User: The surface this nanobody covers is a patch of beta strands and adjoining loops on the UPF0201 protein CSUB_C1074 from Caldiarchaeum subterraneum.

The target sequence is: MNLSATVTAPVNFTEDEEKVAKALLNIFPKAVLIQKGDGKVVAHVEGTAGFEKLRMIIRSRRIRNTVRALLNKGLRDNTVTFYLNKQAASVGKVSFFEEGEVMALGPITVVVETDEPKKFIEWLTE

The starting nanobody is: QVQLQESGGGLVQAGGSLRLSCAASGSTLRFKIVGWYRQAPGKEREFVAGITSGDYTKYADSVKGRFTISRDNAKNTVYLQMNSLKPEDTAVYYCAVPNPRSRYFDSPDGDDYYYWGQGTQVTVSS

Co-folded model of the target and the binder:
Amino acid sequence: MNLSATVTAPVNFTEDEEKVAKALLNIFPKAVLIQKGDGKVVAHVEGTAGFEKLRMIIRSRRIRNTVRALLNKGLRDNTVTFYLNKQAASVGKVSFFEEGEVMALGPITVVVETDEPKKFIEWLTE
Amino acid sequence: QVQLQESGGGLVQAGGSLRLSCAASGSTLRFKIVGWYRQAPGKEREFVAGITSGDYTKYADSVKGRFTISRDNAKNTVYLQMNSLKPEDTAVYYCAVPNPRSRYFDSPDGDDYYYWGQGTQVTVSS
Repeated sequence: MNLSATVTAPVNFTEDEEKVAKALLNIFPKAVLIQKGDGKVVAHVEGTAGFEKLRMIIRSRRIRNTVRALLNKGLRDNTVTFYLNKQAASVGKVSFFEEGEVMALGPITVVVETDEPKKFIEWLTE
Repeated sequence: QVQLQESGGGLVQAGGSLRLSCAASGSTLRFKIVGWYRQAPGKEREFVAGITSGDYTKYADSVKGRFTISRDNAKNTVYLQMNSLKPEDTAVYYCAVPNPRSRYFDSPDGDDYYYWGQGTQVTVSS
């Protein structure tokens, strides 16, 4: 399954840029860091290998049905968008936000591009 | 395996412009990071510009504001528009796709896990 993702998180003036980057890497340990600076961290994730840790956490938390619903709500064309809590990620935990929630400090935003978005959602949540 | 072919190099006077192309075959660039690198005689290869699948871009300080990287997924091609060229820009220019195991978008030498094109010569006369 061919896919890539852009993973971004804002770095608020009260936050440590390196700690925000570490939070991203806790959930996406194979991510390639693209940018640190200008108030954000940006990373690139390639292939299903880059999502294996997130998939395992979803399974162990037994939240597969809830996550599947959120991912389907974030599906538009060949793009799946979802949002993770930075504070949870900093300790290696996964917490999802719904699209449109007010996020004064901002989430980890994950934008997945793929030709097979429904297969990706099923794979991630099975 | 991706195969990369650079084109668009040549001889140009200082202050001039060139547009380099990196056409790919054997695999799509749509989900890939693509970088431009250059190597002048007697110098180490250096990063010039890179673009992610999500269109995030990064530039070496020496080319910021003069060079623009872009992609056309329909043509499976990445471009480097080079404006305000200087004699110091004289080099062989390579496009490269980092292997998924690379941790860095802008590695100075394009290290151990890159797929490379053959290169195209750019010569800027004073």

How do they meet?

Reply: With each chain numbered sequentially rather than by an antibody scheme, the binder's CDR1 residues R30 and K32 form salt bridges with target D115 and E46, respectively. Binder F31 lies against target N2, L3, S4 and T114, and binder I33 against target V32 and H44. In CDR2, T52 rests on target I34, S53 hydrogen-bonds to target S4, and Y56 covers target T6 and V42. In CDR3, R103 hydrogen-bonds to the backbone of target P29, and F105 meets target I34.

All structures and binding effects here are computed, and none of these nanobodies has been made or tested.

User: What happens in the opening round, with binder swaps K32N, S102N and F105W?

Reply: Predicted binding is about the same, so the parent sequence, meaning the best design so far, stays as it is. Binder N32 trades the salt bridge with target E46 for a hydrogen bond, while the larger W105 reaches target V32 as well as I34. Binder position 102 only grazes target V32 either way. Extra packing may offset the lost charge pair.

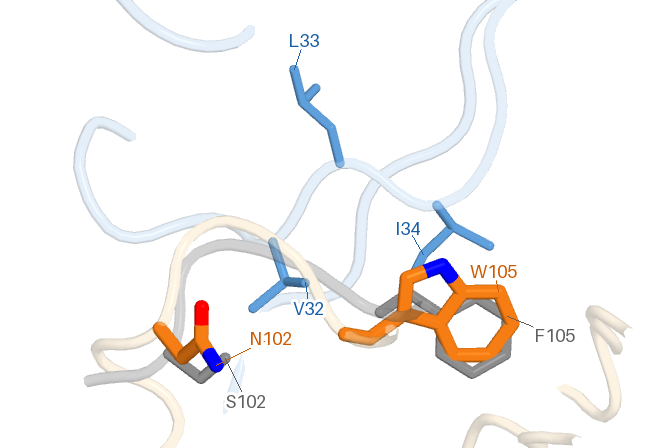
Binder swaps F105W and S102N, with old side chains in gray, new ones in orange, and target V32, L33 and I34 in blue. Only one of the repeated predictions is pictured each time, with dashes for its possible hydrogen bonds; the text goes by what most predictions agree on, which may be fewer bonds.

User: What about I33L alone?

Reply: It is expected to make little difference and is not kept. Leucine touches target V32 and H44, as isoleucine does, and adds I34. Binder Y56 leaves target T6 for I34 and Q35. These similarly sized hydrophobic side chains seem to suit the spot equally well.

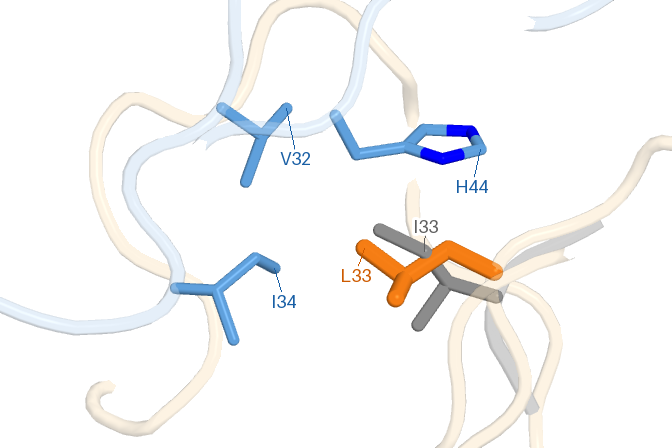
Binder swap I33L beside target V32, I34 and H44.

User: And I33L together with T52A and R101G?

Reply: This is a better predicted binder and becomes the parent sequence. Binder L33 again spans target V32, I34 and H44, while A52 only brushes the target I34 that threonine rests on. Binder S53 moves its hydrogen bonding from target S4 to T6, and position 101 has no lasting contact before or after. A smaller residue 52 may let CDR2 settle against the strand, but that cannot be separated from the accompanying swaps.

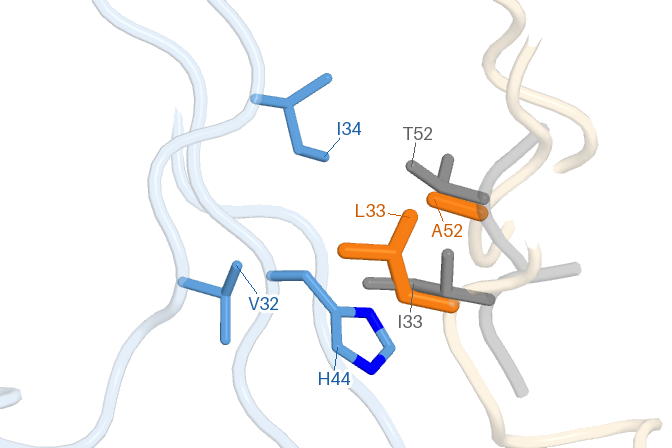
Binder swaps I33L and T52A with target V32, I34 and H44.

User: How does A52L fare on that background?

Reply: It is expected to hurt, so alanine stays. Leucine presses against target T6, I34 and H44, where alanine makes little contact, but binder Y56 loses its hydrogen bond to target Q35. The added bulk probably disturbs how the rest of the loop sits.

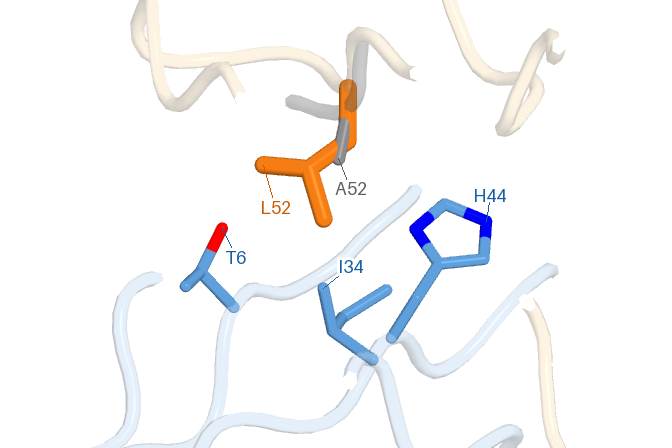
Binder swap A52L among target T6, I34 and H44.

User: What does K32R do?

Reply: The swap is expected to help and joins the parent sequence. Both side chains lie against target E46 and form a salt bridge with it. With arginine, the backbone of binder L33 also hydrogen-bonds to E46, and binder A52 settles on target H44, though S53 exchanges some bonds to target T6 for one to S4. Arginine's longer reach and broad charged tip may preserve the charge pair while allowing a better backbone fit.

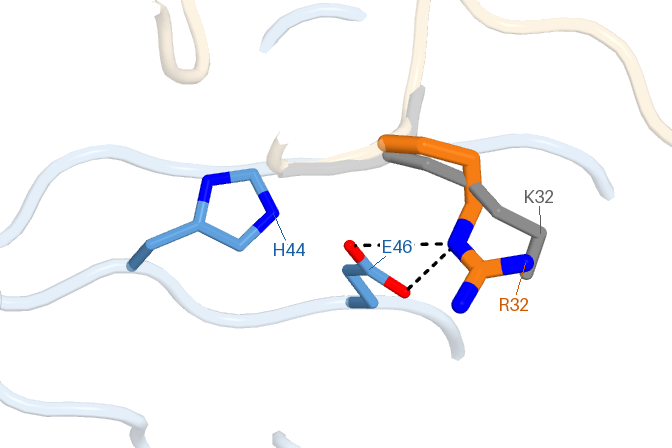
Binder swap K32R near target H44 and E46.

User: Suppose the binder takes L33Q?

Reply: That gives a far poorer predicted binder, and leucine is retained. Glutamine still meets target V32 and H44, but loses the contact with I34 and the backbone hydrogen bond to H44. A polar amide is likely costly to bury beside the target's valine and isoleucine.

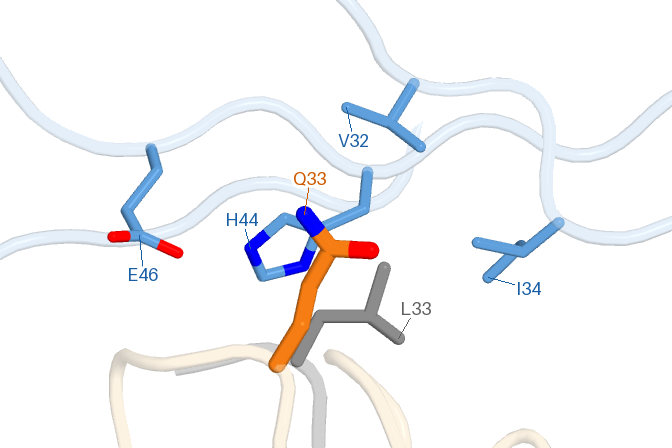
Binder swap L33Q with target V32, I34, H44 and E46.

User: What comes of S53N, Y56D and R103E?

Reply: Together they are expected to hurt greatly, and none is kept. No reliable arrangement of the complex emerges, so the new contacts are unknown. In the parent sequence, these positions hold the target around S4 to T6, I34 and V42, and P29 to L33, respectively. Disturbing all three footholds may be too much.

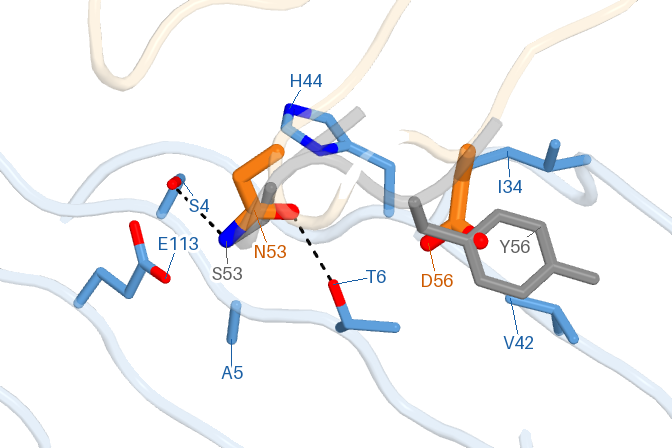
Binder swaps S53N and Y56D with target S4, T6, I34, V42 and E113.

User: And S53N with Y56I and D106G?

Reply: The result is a poorer predicted binder, leaving the parent sequence unchanged. Binder N53 bonds to target T6 but lacks serine's bonds to S4, A5 and H44. Binder I56 only skims target T6 and V42, without tyrosine's bond to Q35, and G106 gives up a faint touch on target I34. Binder L33 also loses its backbone bonds to target H44 and E46, suggesting a wider loosening that no single swap can be blamed for.

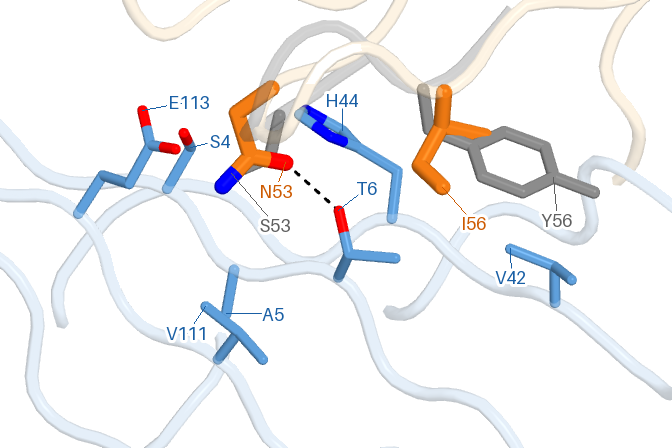
Binder swaps S53N and Y56I near target S4, A5, T6, V42 and H44.

User: How about a round of R32K, A52I, K58N and P98F?

Reply: This set is expected to hurt badly and is dropped. Binder K32 keeps the salt bridge to target E46, and N58 keeps the bond to target I34's backbone. Binder I52 adds contact with target T6 and I34, and F98 with V32. However, binder L33 loses target V32 and its backbone bonds to H44 and E46. Crowding is plausible, as with A52L, and undoing K32R may add to the cost.

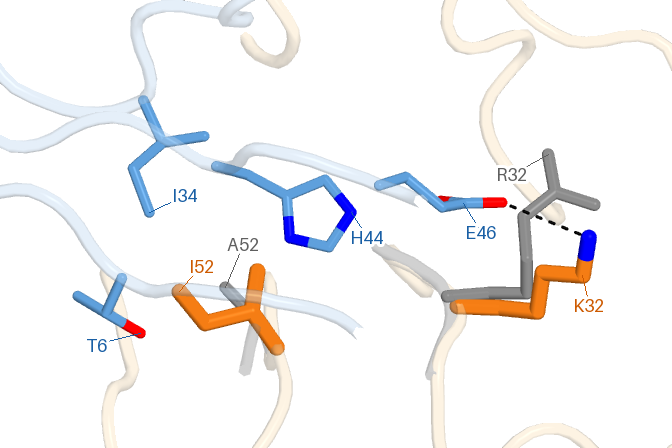
Binder swaps A52I and R32K with target T6, I34, H44 and E46.

User: What is the effect of R103F by itself?

Reply: It makes a poorer predicted binder, so arginine remains. The backbone pairing with target L33 survives, but the contact with target L25 and the hydrogen bonds to the P29 and A31 backbones disappear. A phenyl ring cannot donate such bonds, which may explain the drop.

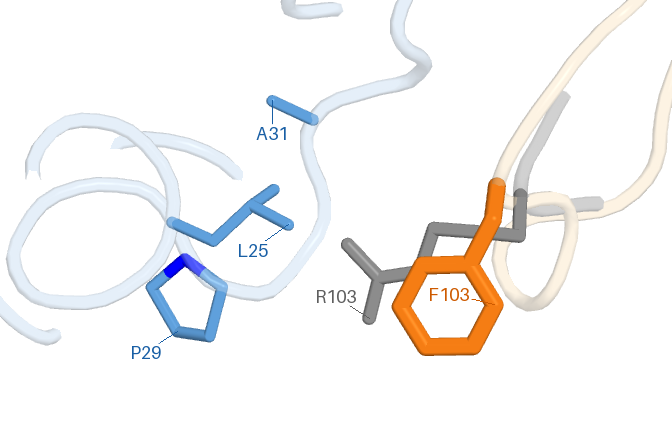
Binder swap R103F beside target L25, P29 and A31.

User: What about R30T, G54R and R103V?

Reply: A much poorer predicted binder results, and the swaps are discarded. Binder T30 loses the salt bridge to target D115, and V103 retains only the backbone pairing with target L33. Binder R54 gains contact with target V111 and E113, apparently too little to compensate, while binder K58 lets go of target I34.

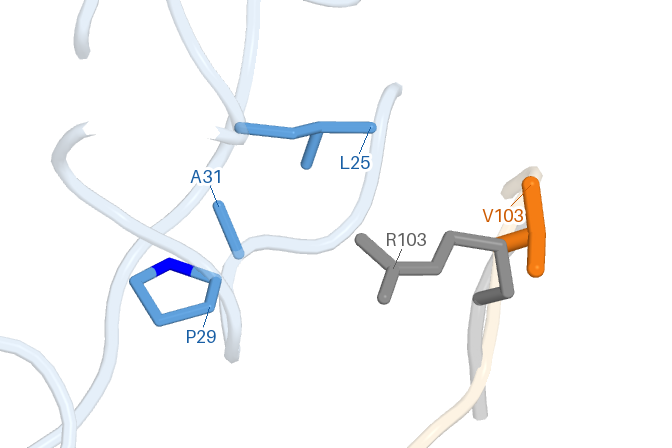
Binder swap R103V with target L25, P29 and A31.

User: And Y56R?

Reply: It is expected to hurt severely, so tyrosine stays. Arginine still touches target V42, but gives up the contact with I34 and the hydrogen bond to Q35. It also brings a positive charge close to target K40, so repulsion probably compounds the loss of the ring and hydroxyl.

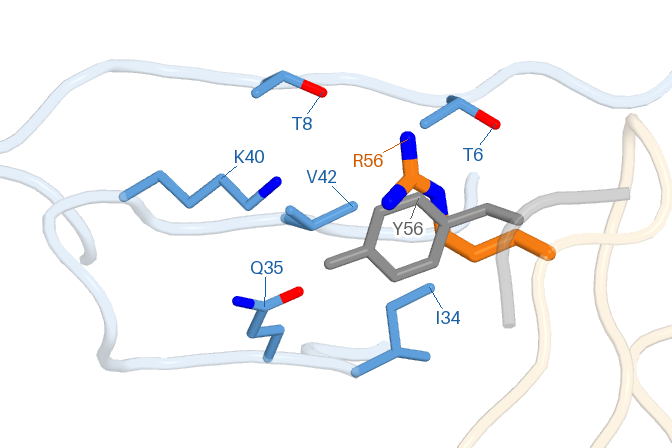
Binder swap Y56R near target I34, Q35, K40 and V42.

User: What happens with K58F, P100S, S102G and D106L?

Reply: The combination is expected to help and becomes the parent sequence. Binder F58 and L106 both lie against target I34, although lysine's hydrogen bond there is gone. Binder G102 pairs its backbone with target A31, S100 grazes target V32, and F105 gains contact with that valine. Replacing charges with hydrophobic groups plausibly suits target I34, and glycine may ease the loop's turn, but the credit belongs to the set.

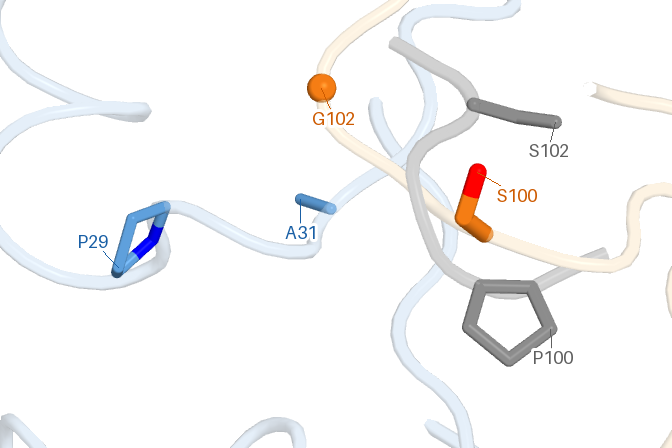
Binder swaps S102G and P100S near target P29 and A31, with the old binder laid onto the new pose.

User: How do G54V, S100T and R103Y fare?

Reply: They yield a poorer predicted binder and are not adopted. Binder V54 gains contact with target V111 and a backbone bond to E113, while T100 remains peripheral. Binder Y103 touches target L25 but loses the backbone pairing with target L33. That loss may outweigh the gains, though this round does not isolate it.

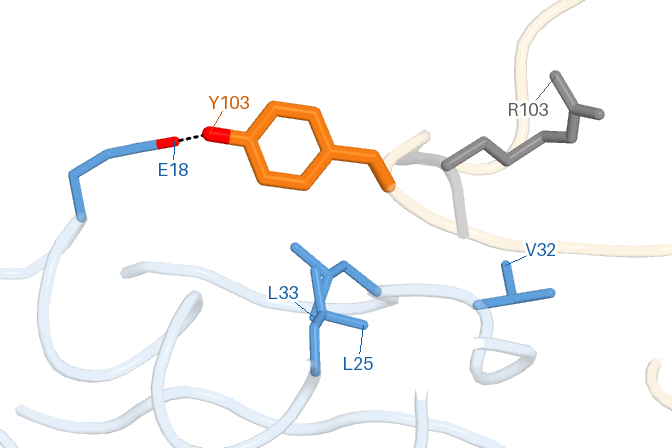
Binder swap R103Y with target E18, L25, V32 and L33.

User: What about R32D, L33M, G54L and S100R?

Reply: These are expected to hurt a great deal, and the parent sequence stands. The variant cannot be placed on the target with confidence. Aspartate at binder position 32 would replace the salt bridge to target E46 with a like charge, a plausible cause, though the other swaps may contribute.

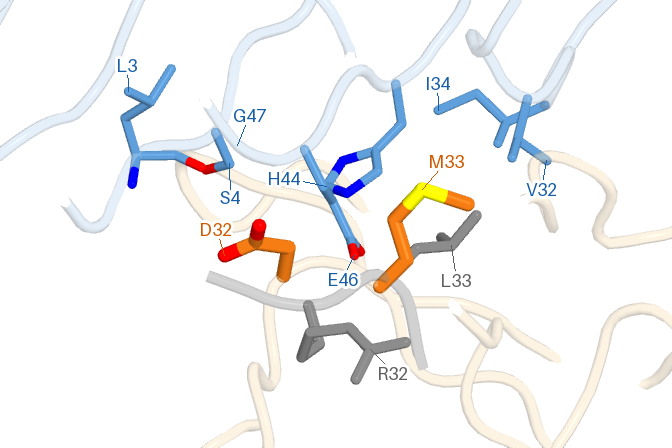
Binder swaps L33M and R32D near target V32, I34, H44 and E46, with the variant laid onto the earlier design's pose.

User: Which design comes out best overall?

Reply: The one carrying K32R, I33L, T52A, K58F, P100S, R101G, S102G and D106L. It is a far better predicted binder than the start, with a confidently modelled interface.

Its sequence is: QVQLQESGGGLVQAGGSLRLSCAASGSTLRFRLVGWYRQAPGKEREFVAGIASGDYTFYADSVKGRFTISRDNAKNTVYLQMNSLKPEDTAVYYCAVPNSGGRYFLSPDGDDYYYWGQGTQVTVSS

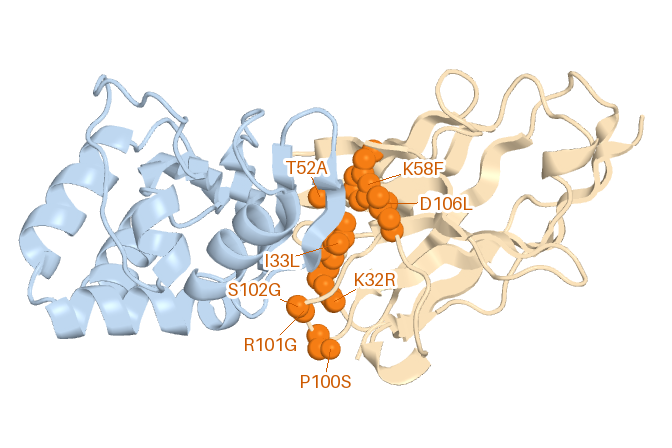
The whole final complex, with the target in pale blue, the binder in pale orange, and side chains that differ from the start as orange spheres.

User: So what does this target want from a binder?

Reply: The predictions favor hydrophobic cover over target V32 and I34, supplied by binder L33, F58, F105 and L106, with Y56 adding both a ring and a hydrogen bond to target Q35. They favor positive charges facing target D115 and E46, from binder R30 and R32, on either side of the aromatic F31. They also favor a small binder residue 52 next to the hydrogen-bonding S53, arginine at 103, and backbone bonds from CDR1 to target H44 and E46 and from CDR3 to target A31 and L33.

They disfavor a polar amide at binder position 33, bulk at 52, and a positive charge at 56 beside target K40. Added contacts are not expected to be enough when they come at the cost of the surrounding loops' fit.